Interviewer: How does an antibody grip a small, highly charged surface where exposed backbone and long polar side chains surround a few greasy spots? That is the problem posed by this site on a Lar-like restriction alleviation protein.

The target sequence is: MPKPKLRKAGRELVEKYGSLSAAPDEALAAVTKRCNGPCRKRKPLSEFHRYSGRSVDGFRAVCKQCRREAERERQRVKRKPAQEETE

The starting antibody Fv, numbered sequentially along each chain, is: VH: QVQLQQPGAELVKPGASVKVSCKASGYTLDDYIMYWVKQRPGQGLEWIGRIIPLYDIINYNQKFKGKATLTVDKSSSTAYMQLSSLTSEDSAVYYCAIQRLNGPHLMHYWGQGTSVTVSS VL: DIVMTQSQKFMSTSVGDRVSVTCKASQNIGNRLAWYQQKPGQSPKALIYSASNRASGVPDRFTGSGSGTDFTLTISNVQSEDLAEYFCQQYDEPPQTFGAGTKLELK

The two are predicted to dock like this:
């Protein structure tokens, strides 16, 4: 399994807090990762939910926005076309 | 399951060095943060430092810089703390302890401690 | 360094009592505080993290509270196995300092 690398900002947070997930939300904006969801964009860690299960960095792999869009699409499919609501 | 095995005692002379081992079983070192803690009778617990093997990060309490050196050998699942230039003030029980890297911020598993005695 | 003060070194209690162990930080540490229990001849045992969350397997008679600078570990319905020394530890920033400990004794 390849060893994950920390950029300088992430390394500084780990040196202070012990892990990225232990850092306060304000500090997470300086550290980014690529979303594994449809957007594939590099986003600040503050755009990912914390996750206490098995993970590389203590955060979900898919950003908050992609997760919201996936949930919105699940609600659209669940509703019949005549019941479709504007958001 | 998760166990940390330390030698029970080390008897050493002033001015010498000692290397205290902490052998891990039941887990992979990269999944944890390892801490070292000093305890002298009546003086409670002192945080020496931590090592984060996955990222090769080591943090020392400034009080122990130059005194303690923390290392890991991933192939043997063993961590080490070397104490140098020993004086009687280094006589204490030394613990290794671990925390899951991405889990609750708590030293959940502890070794049984190594009693280091510095005497002439 | 952040200084953690446990003002009571000893506390006397009886089985069945409710006791509170206090801990004060020299600066605001949010909720980044843990509690440990240590019995004679044993390694410390984790009790509480994030000021109020019990570690796995810790009985619910142990309750952590507080934030900022003032923290409390409360033991309701004290049992004989709870007679031990209790340490707070901050993990807001290194070095992750401990309080000096509070020893809970029988009256």
């Amino acid at each position: 399994m390849p060893k994950p690398k920390l950029r300088k900002a992430g390394r500084e947070l780990v040196e202070k807090y012990g892990s990225l997930s232990a850092a306060p939300d304000e500090a997470l904006a300086a550290v980014t990762k690529r979303c594994n969801g449809p957007c594939r964009k590099r986003k600040p860690l503050s755009e990912f939910h914390r996750y206490s299960g098995r993970s590389v960095d203590g955060f979900r792999a898919v950003c908050k926005q992609c997760r919201r869009e996936a949930e919105r699409e699940r609600q659209r499919v669940k509703r019949k076309p005549a019941q479709e609501e504007t958001e | 399951q998760v166990q940390l095995q330390q030698p029970g005692a080390e008897l050493v002379k002033p001015g010498a060095s000692v290397k205290v081992s902490c052998k891990a079983s039941g887990y992979t070192l990269d999944d944890y943060i390892m801490y070292w803690v000093k305890q002298r009778p009546g003086q409670g617990l002192e945080w020496i430092g931590r090592i984060i093997p996955l990222y090769d990060i080591i943090n020392y309490n400034q009080k122990f810089k130059g005194k303690a050196t923390l290392t890991v050998d991933k192939s043997s699942s063993t961590a080490y703390m070397q104490l140098s230039s020993l004086t009687s003030e280094d006589s204490a029980v030394y613990y290794c302890a671990i925390q899951r890297l991405n889990g609750p911020h708590l030293m959940h598993y502890w070794g049984q401690g190594t009693s280091v005695t510095v005497s002439s | 360094d952040i200084v953690m003060t446990q003002s009571q070194k000893f506390m006397s209690t009886s089985v069945g009592d409710r006791v509170s162990v206090t801990c004060k930080a020299s600066q605001n540490i949010g909720n980044r505080l843990a509690w440990y229990q240590q019995k004679p001849g044993q390694s410390p045992k984790a009790l509480i993290y994030s000021a109020s969350n019990r570690a796995s397997g810790v009985p619910d008679r142990f309750t952590g509270s507080g934030s900022g600078t003032d923290f409390t570990l409360t033991i309701s319905n004290v049992q004989s196995e709870d007679l031990a020394e209790y340490f707070c530890q901050q993990y807001d920033e290194p070095p992750q300092t401990f309080g000096a400990g509070t020893k809970l004794e029988l009256k």

Designer: The structures and outcomes are computed, with each substitution's effect inferred from a modelled interface rather than measured. At the start, heavy-chain CDR-H2 lies along the target's Arg11 to Lys16 helix and reaches Pro4, Leu6 and Gly18. CDR-H3 meets target Ser19 and the loop around Val56. Each mutant is compared with the template, the best design so far.

Interviewer: What happens with heavy-chain I52L and light-chain E93R?

Designer: The pair is predicted to diminish binding sharply. In the template, heavy-chain Ile52 rests on target Gly18 and light-chain Glu93 grazes target Lys16. The mutant has no reliable placement, so its contacts are unknown. Leucine's different branching may fit poorly, or arginine may repel the lysine.

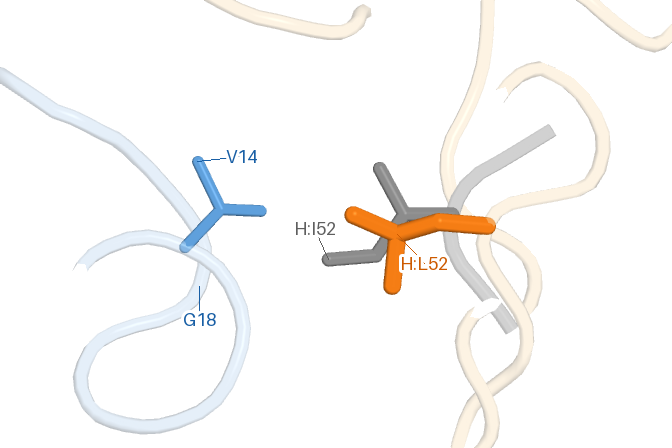
Heavy-chain I52L near target Val14 and Gly18, with the old side chain gray, the new one orange and target residues blue. In every panel, a dashed line is a polar contact in that particular model; the discussion ignores those that don't recur across predictions.

Interviewer: And heavy-chain I52F with I57W?

Designer: These are predicted to diminish binding. Ile57 normally lies against the target helix at Arg11, Val14 and Glu15. Rings there and at 52 may crowd a close fit, but the mutant's pose is too uncertain to tell.

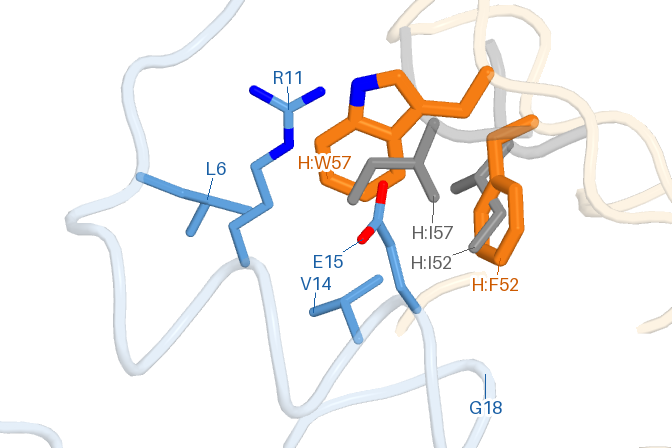
Heavy-chain I57W and I52F with target Leu6, Arg11, Val14, Glu15 and Gly18.

Interviewer: What about heavy-chain N102I, in CDR-H3?

Designer: Predicted binding is about unchanged. Isoleucine keeps asparagine's contact with target Asp57 and Gly58 but loses its hydrogen bond to the Val56 backbone. Heavy-chain Asn59 also loses its bond to the target Glu15 backbone. Neither bond seems essential here.

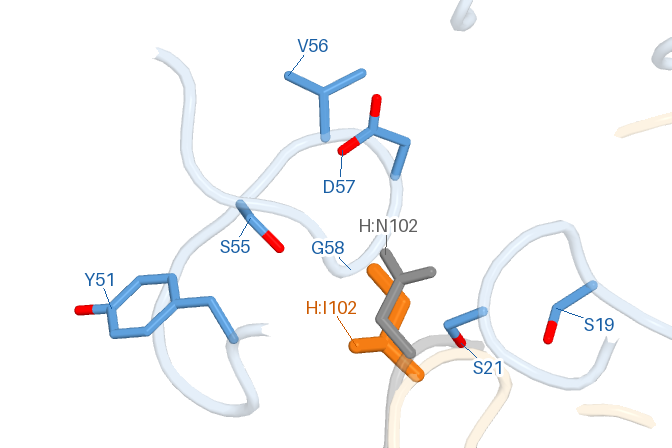
Heavy-chain N102I among target Ser19, Ser21, Tyr51 and Ser55 to Gly58.

Interviewer: How does heavy-chain H105E fare?

Designer: It is predicted to boost binding and becomes the template. Histidine only brushes target Tyr17 and Ala22, whereas glutamate settles against Ala22. Heavy-chain Asn102 gains a hydrogen bond to target Ser21 and leaves Asp57. No salt bridge appears for the glutamate, so the benefit may come from how the loop sits.

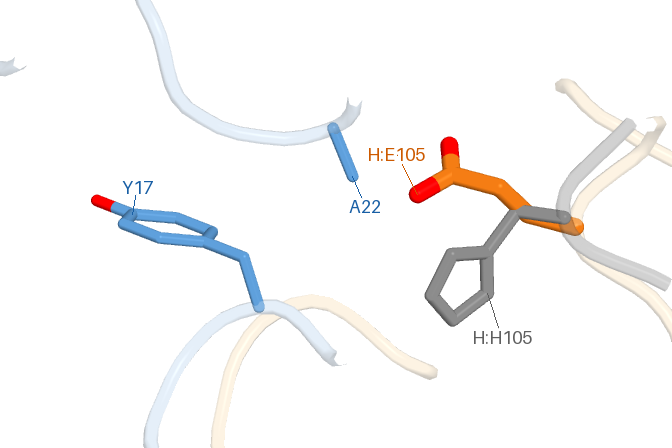
Heavy-chain H105E beside target Tyr17 and Ala22.

Interviewer: What do heavy-chain D31E and L54S do?

Designer: They leave predicted binding much the same. Neither acid at 31, in CDR-H1, holds a steady contact. Position 54 trades leucine's contact with target Pro4 for serine's with Lys3. Heavy-chain Asp56 loses a salt bridge to that lysine, and heavy-chain Asn102 its bond to the target Val56 backbone, at no evident net cost.

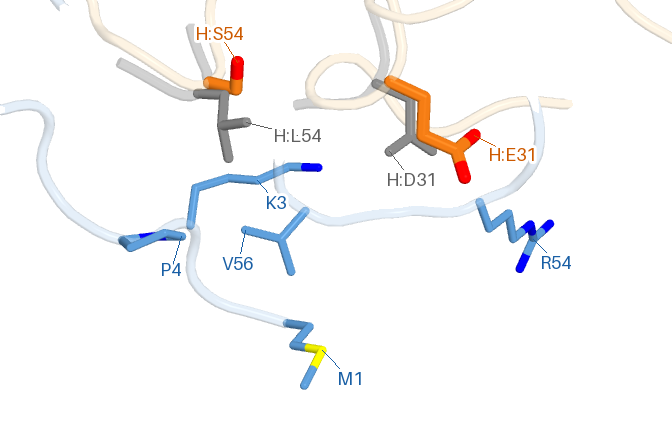
Heavy-chain L54S and D31E with target Met1, Lys3, Pro4, Arg54 and Val56.

Interviewer: And heavy-chain Y55F with N102R?

Designer: Together they are predicted to diminish binding greatly. In the template, Tyr55 covers target Pro4, Leu6 and Val14 and makes a backbone hydrogen bond to Arg11. Asn102 bonds to target Ser21 and the backbone of Ser55 and Val56. The mutant cannot be placed with confidence, though arginine might be unwelcome near target Arg54.

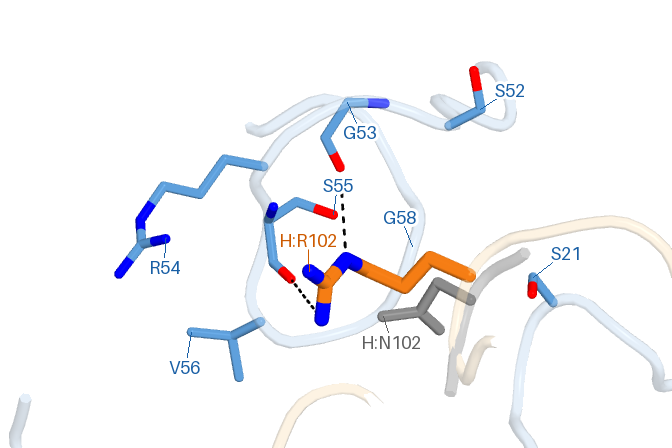
Heavy-chain N102R with target Ser21, Ser52 to Val56, and Gly58.

Interviewer: What if heavy-chain Y55F comes with N102Y?

Designer: That is also predicted to diminish binding, though less severely. Phe55 keeps the hydrophobic contacts but loses the bond to target Arg11. Tyr102 lies against target Ser19 and Val56 to Gly58, keeping the Val56 bond but not those to Ser21 and Ser55. Since both mutants carry Phe55, arginine looks less suitable than tyrosine at 102. The cost of Y55F alone is unknown.

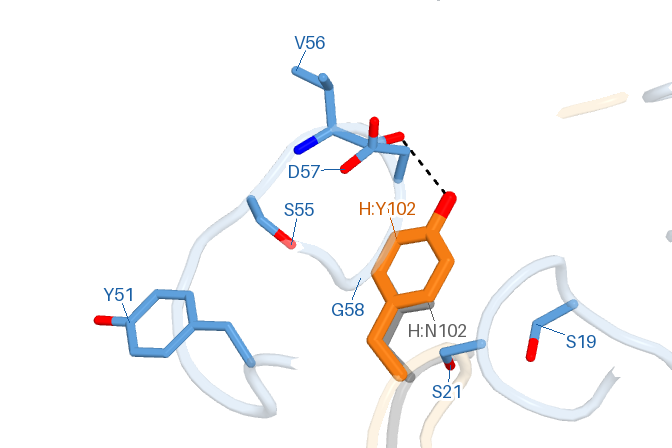
Heavy-chain N102Y among target Ser19, Ser21, Tyr51 and Ser55 to Gly58.

Interviewer: How about heavy-chain Y55I and N59H?

Designer: This mutant is predicted to diminish binding steeply, and it has no trustworthy pose. Isoleucine may not span the patch that Tyr55 covers. Histidine may be too bulky where Asn59 touches target Glu15 and bonds to its backbone. Either could be responsible.

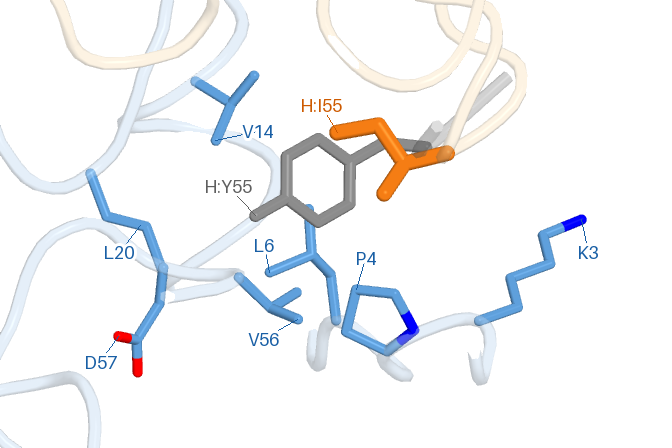
Heavy-chain Y55I, overlaid on the template's pose, with target Lys3, Pro4, Leu6, Val14, Leu20, Val56 and Asp57.

Interviewer: And heavy-chain L54G with N102I?

Designer: The combination is predicted to diminish binding, and its placement is uncertain. Glycine removes the side chain touching target Pro4 and may loosen CDR-H2. N102I is neutral in the starting design, but this template's Asn102 has more hydrogen bonds to lose, so glycine cannot take all the blame.

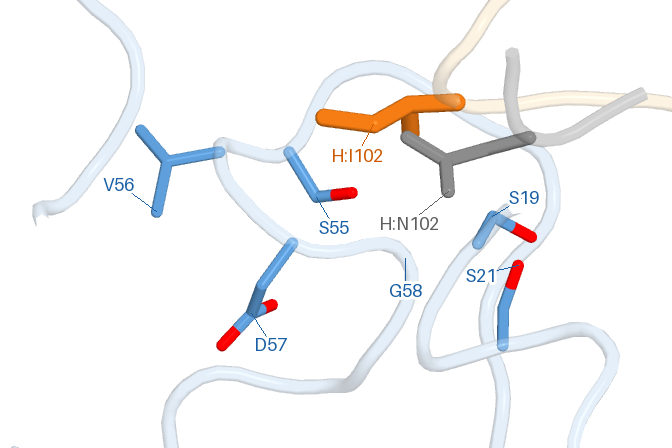
Heavy-chain N102I with target Ser19, Ser21 and Ser55 to Gly58.

Interviewer: What comes of heavy-chain L54I and L101M?

Designer: They are predicted to boost binding, and both enter the template. Ile54 keeps target Pro4 and adds Val56, while Met101 lies against target Ser19 as leucine does. Heavy-chain Tyr55 also reaches target Val56, and heavy-chain Ile52 reaches Val14. This broader hydrophobic contact plausibly outweighs losing heavy-chain Asp56's salt bridge and Asn59's hydrogen bond, though neither substitution is tested alone.

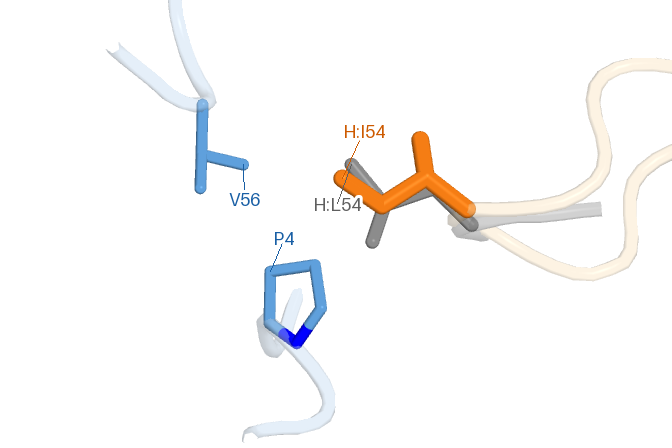
Heavy-chain L54I beside target Pro4 and Val56.

Interviewer: What about heavy-chain I52T with N59V?

Designer: This pair is predicted to boost binding and is carried forward. Threonine branches like isoleucine and keeps the contact with target Val14, while its hydroxyl can supply the new hydrogen bond to the Gly18 backbone. Valine sits against target Glu15, where asparagine has already lost its bond. Heavy-chain Arg50 gains a bond to the target Val14 backbone and contact with Gly18, and heavy-chain Asp56 regains target Lys3. Smaller side chains may let the loop seat more closely.

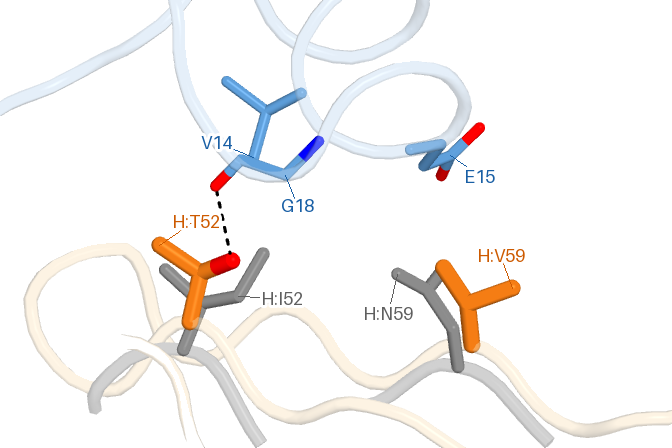
Heavy-chain I52T and N59V with target Val14, Glu15 and Gly18.

Interviewer: And heavy-chain N102W with E105P?

Designer: These are predicted to boost binding too, giving a new template. Tryptophan gives up asparagine's bonds, instead bonding to the target Ser52 backbone and lying against Gly53 and Arg54. Its broad ring and NH group may suit that stretch, which tyrosine does not contact. Proline keeps target Ala22 and may stiffen CDR-H3, although heavy-chain Met101 loses a backbone bond to target Ser19. The credit cannot be divided.

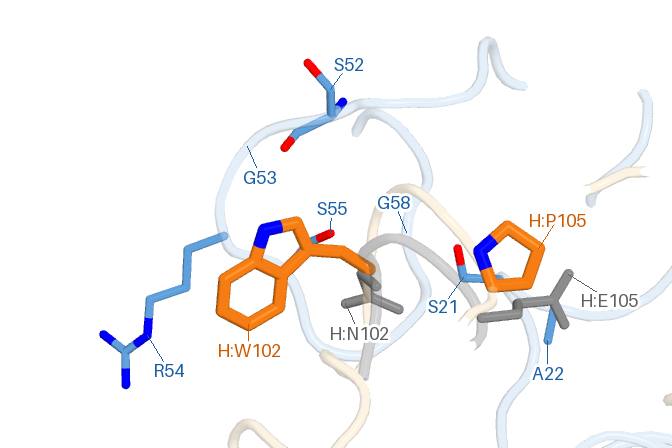
Heavy-chain N102W and E105P with target Ser21, Ala22, Ser52 to Ser55, and Gly58.

Interviewer: What does heavy-chain V59L do?

Designer: It is predicted to diminish binding. Leucine still touches target Glu15, but heavy-chain Arg50 loses its bond to the target Val14 backbone, and light-chain Arg32 loses target Tyr17. Arg50 picks up Tyr17 and light-chain Glu93 forms a salt bridge with target Lys16, apparently without compensating. The longer side chain probably nudges the helix.

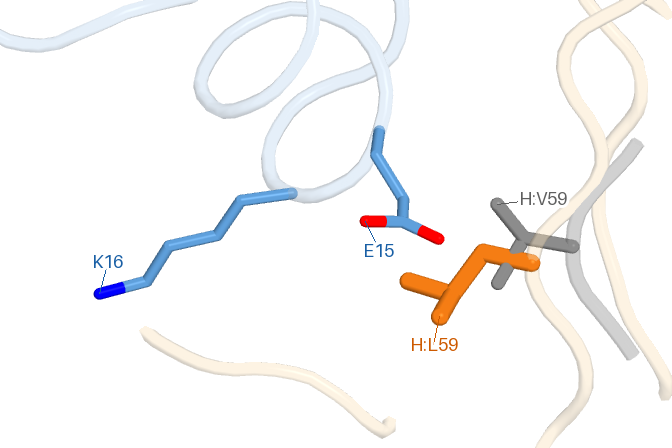
Heavy-chain V59L beside target Glu15 and Lys16.

Interviewer: And heavy-chain I33V, in CDR-H1?

Designer: Predicted binding hardly moves. Valine keeps target Gly18 but loses Ser19. The heavy-chain Trp102 and Gly103 backbones gain bonds to target Ser21, while heavy-chain Lys74 approaches the like-charged target Lys3. These shifts may cancel, and Ile33 stays.

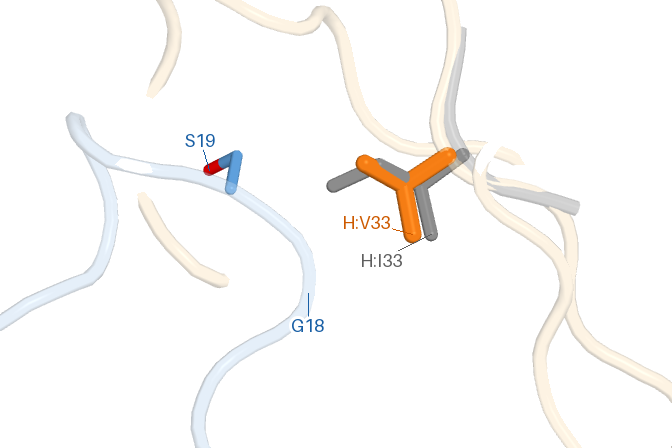
Heavy-chain I33V beside target Gly18 and Ser19.

Interviewer: How does light-chain Y91F fare?

Designer: It makes no real difference to predicted binding. Either ring, in CDR-L3, only skims target Tyr17, so the hydroxyl seems dispensable. The same backbone bonds to target Ser21 appear, again without benefit.

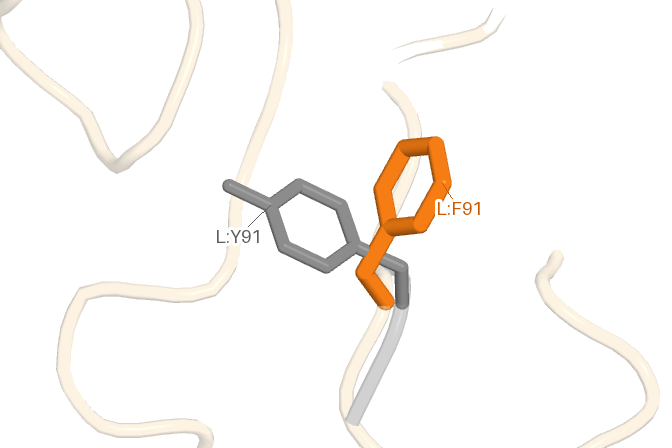
Light-chain Y91F, with no target residue close enough to draw.

Interviewer: What if heavy-chain Q99S joins light-chain Y91F?

Designer: Predicted binding again holds level, so neither is kept. Serine loses glutamine's faint contact with target Ala22, and Phe91 still skims target Tyr17. Both positions appear peripheral.

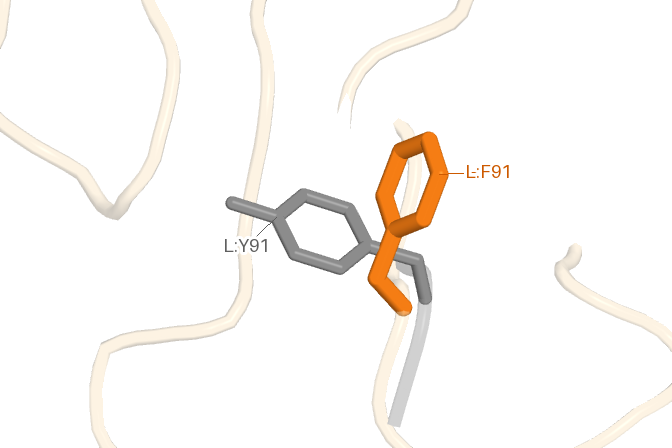
Light-chain Y91F in the double mutant, with no target residue near enough to show.

Interviewer: Which design comes out best?

Designer: The template with heavy-chain I52T, L54I, N59V, L101M, N102W and H105P, and the original light chain. It is predicted to boost binding greatly over the start, with a confidently modelled interface.

Its sequence is: VH: QVQLQQPGAELVKPGASVKVSCKASGYTLDDYIMYWVKQRPGQGLEWIGRITPIYDIIVYNQKFKGKATLTVDKSSSTAYMQLSSLTSEDSAVYYCAIQRMWGPPLMHYWGQGTSVTVSS VL: DIVMTQSQKFMSTSVGDRVSVTCKASQNIGNRLAWYQQKPGQSPKALIYSASNRASGVPDRFTGSGSGTDFTLTISNVQSEDLAEYFCQQYDEPPQTFGAGTKLELK

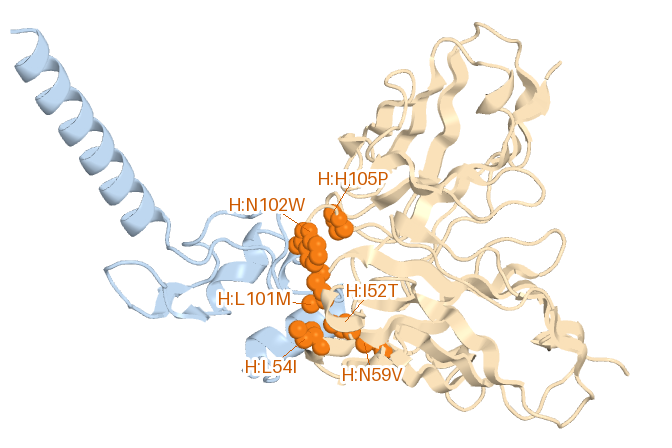
The whole final complex, with the target pale blue, the binder pale orange and side chains that differ from the start as orange spheres.

Interviewer: So what does this target want from a binder?

Designer: The predictions favor hydrophobic cover for target Pro4, Leu6, Val14 and Val56, supplied by heavy-chain Ile54 and Tyr55. Along the target helix and Gly18, they favor compact, branched side chains at heavy-chain 52, 57 and 59, with Thr52 and Arg50 bonding to exposed target backbone. In CDR-H3, they favor Met101 against target Ser19, Trp102 along Ser52 to Arg54, and Pro105 against Ala22. Complementary charges line the rim, where heavy-chain Asp31 and Asp56 meet target Arg54 and Lys3, and light-chain Arg32 meets target Glu26.

The clearest thing to avoid is lengthening heavy-chain Val59 to leucine. The predictions also disfavor leucine or phenylalanine at heavy-chain 52, tryptophan at 57, glycine at 54, replacing Tyr55, and arginine at heavy-chain 102 or light-chain 93, though each of those warnings rests on paired substitutions.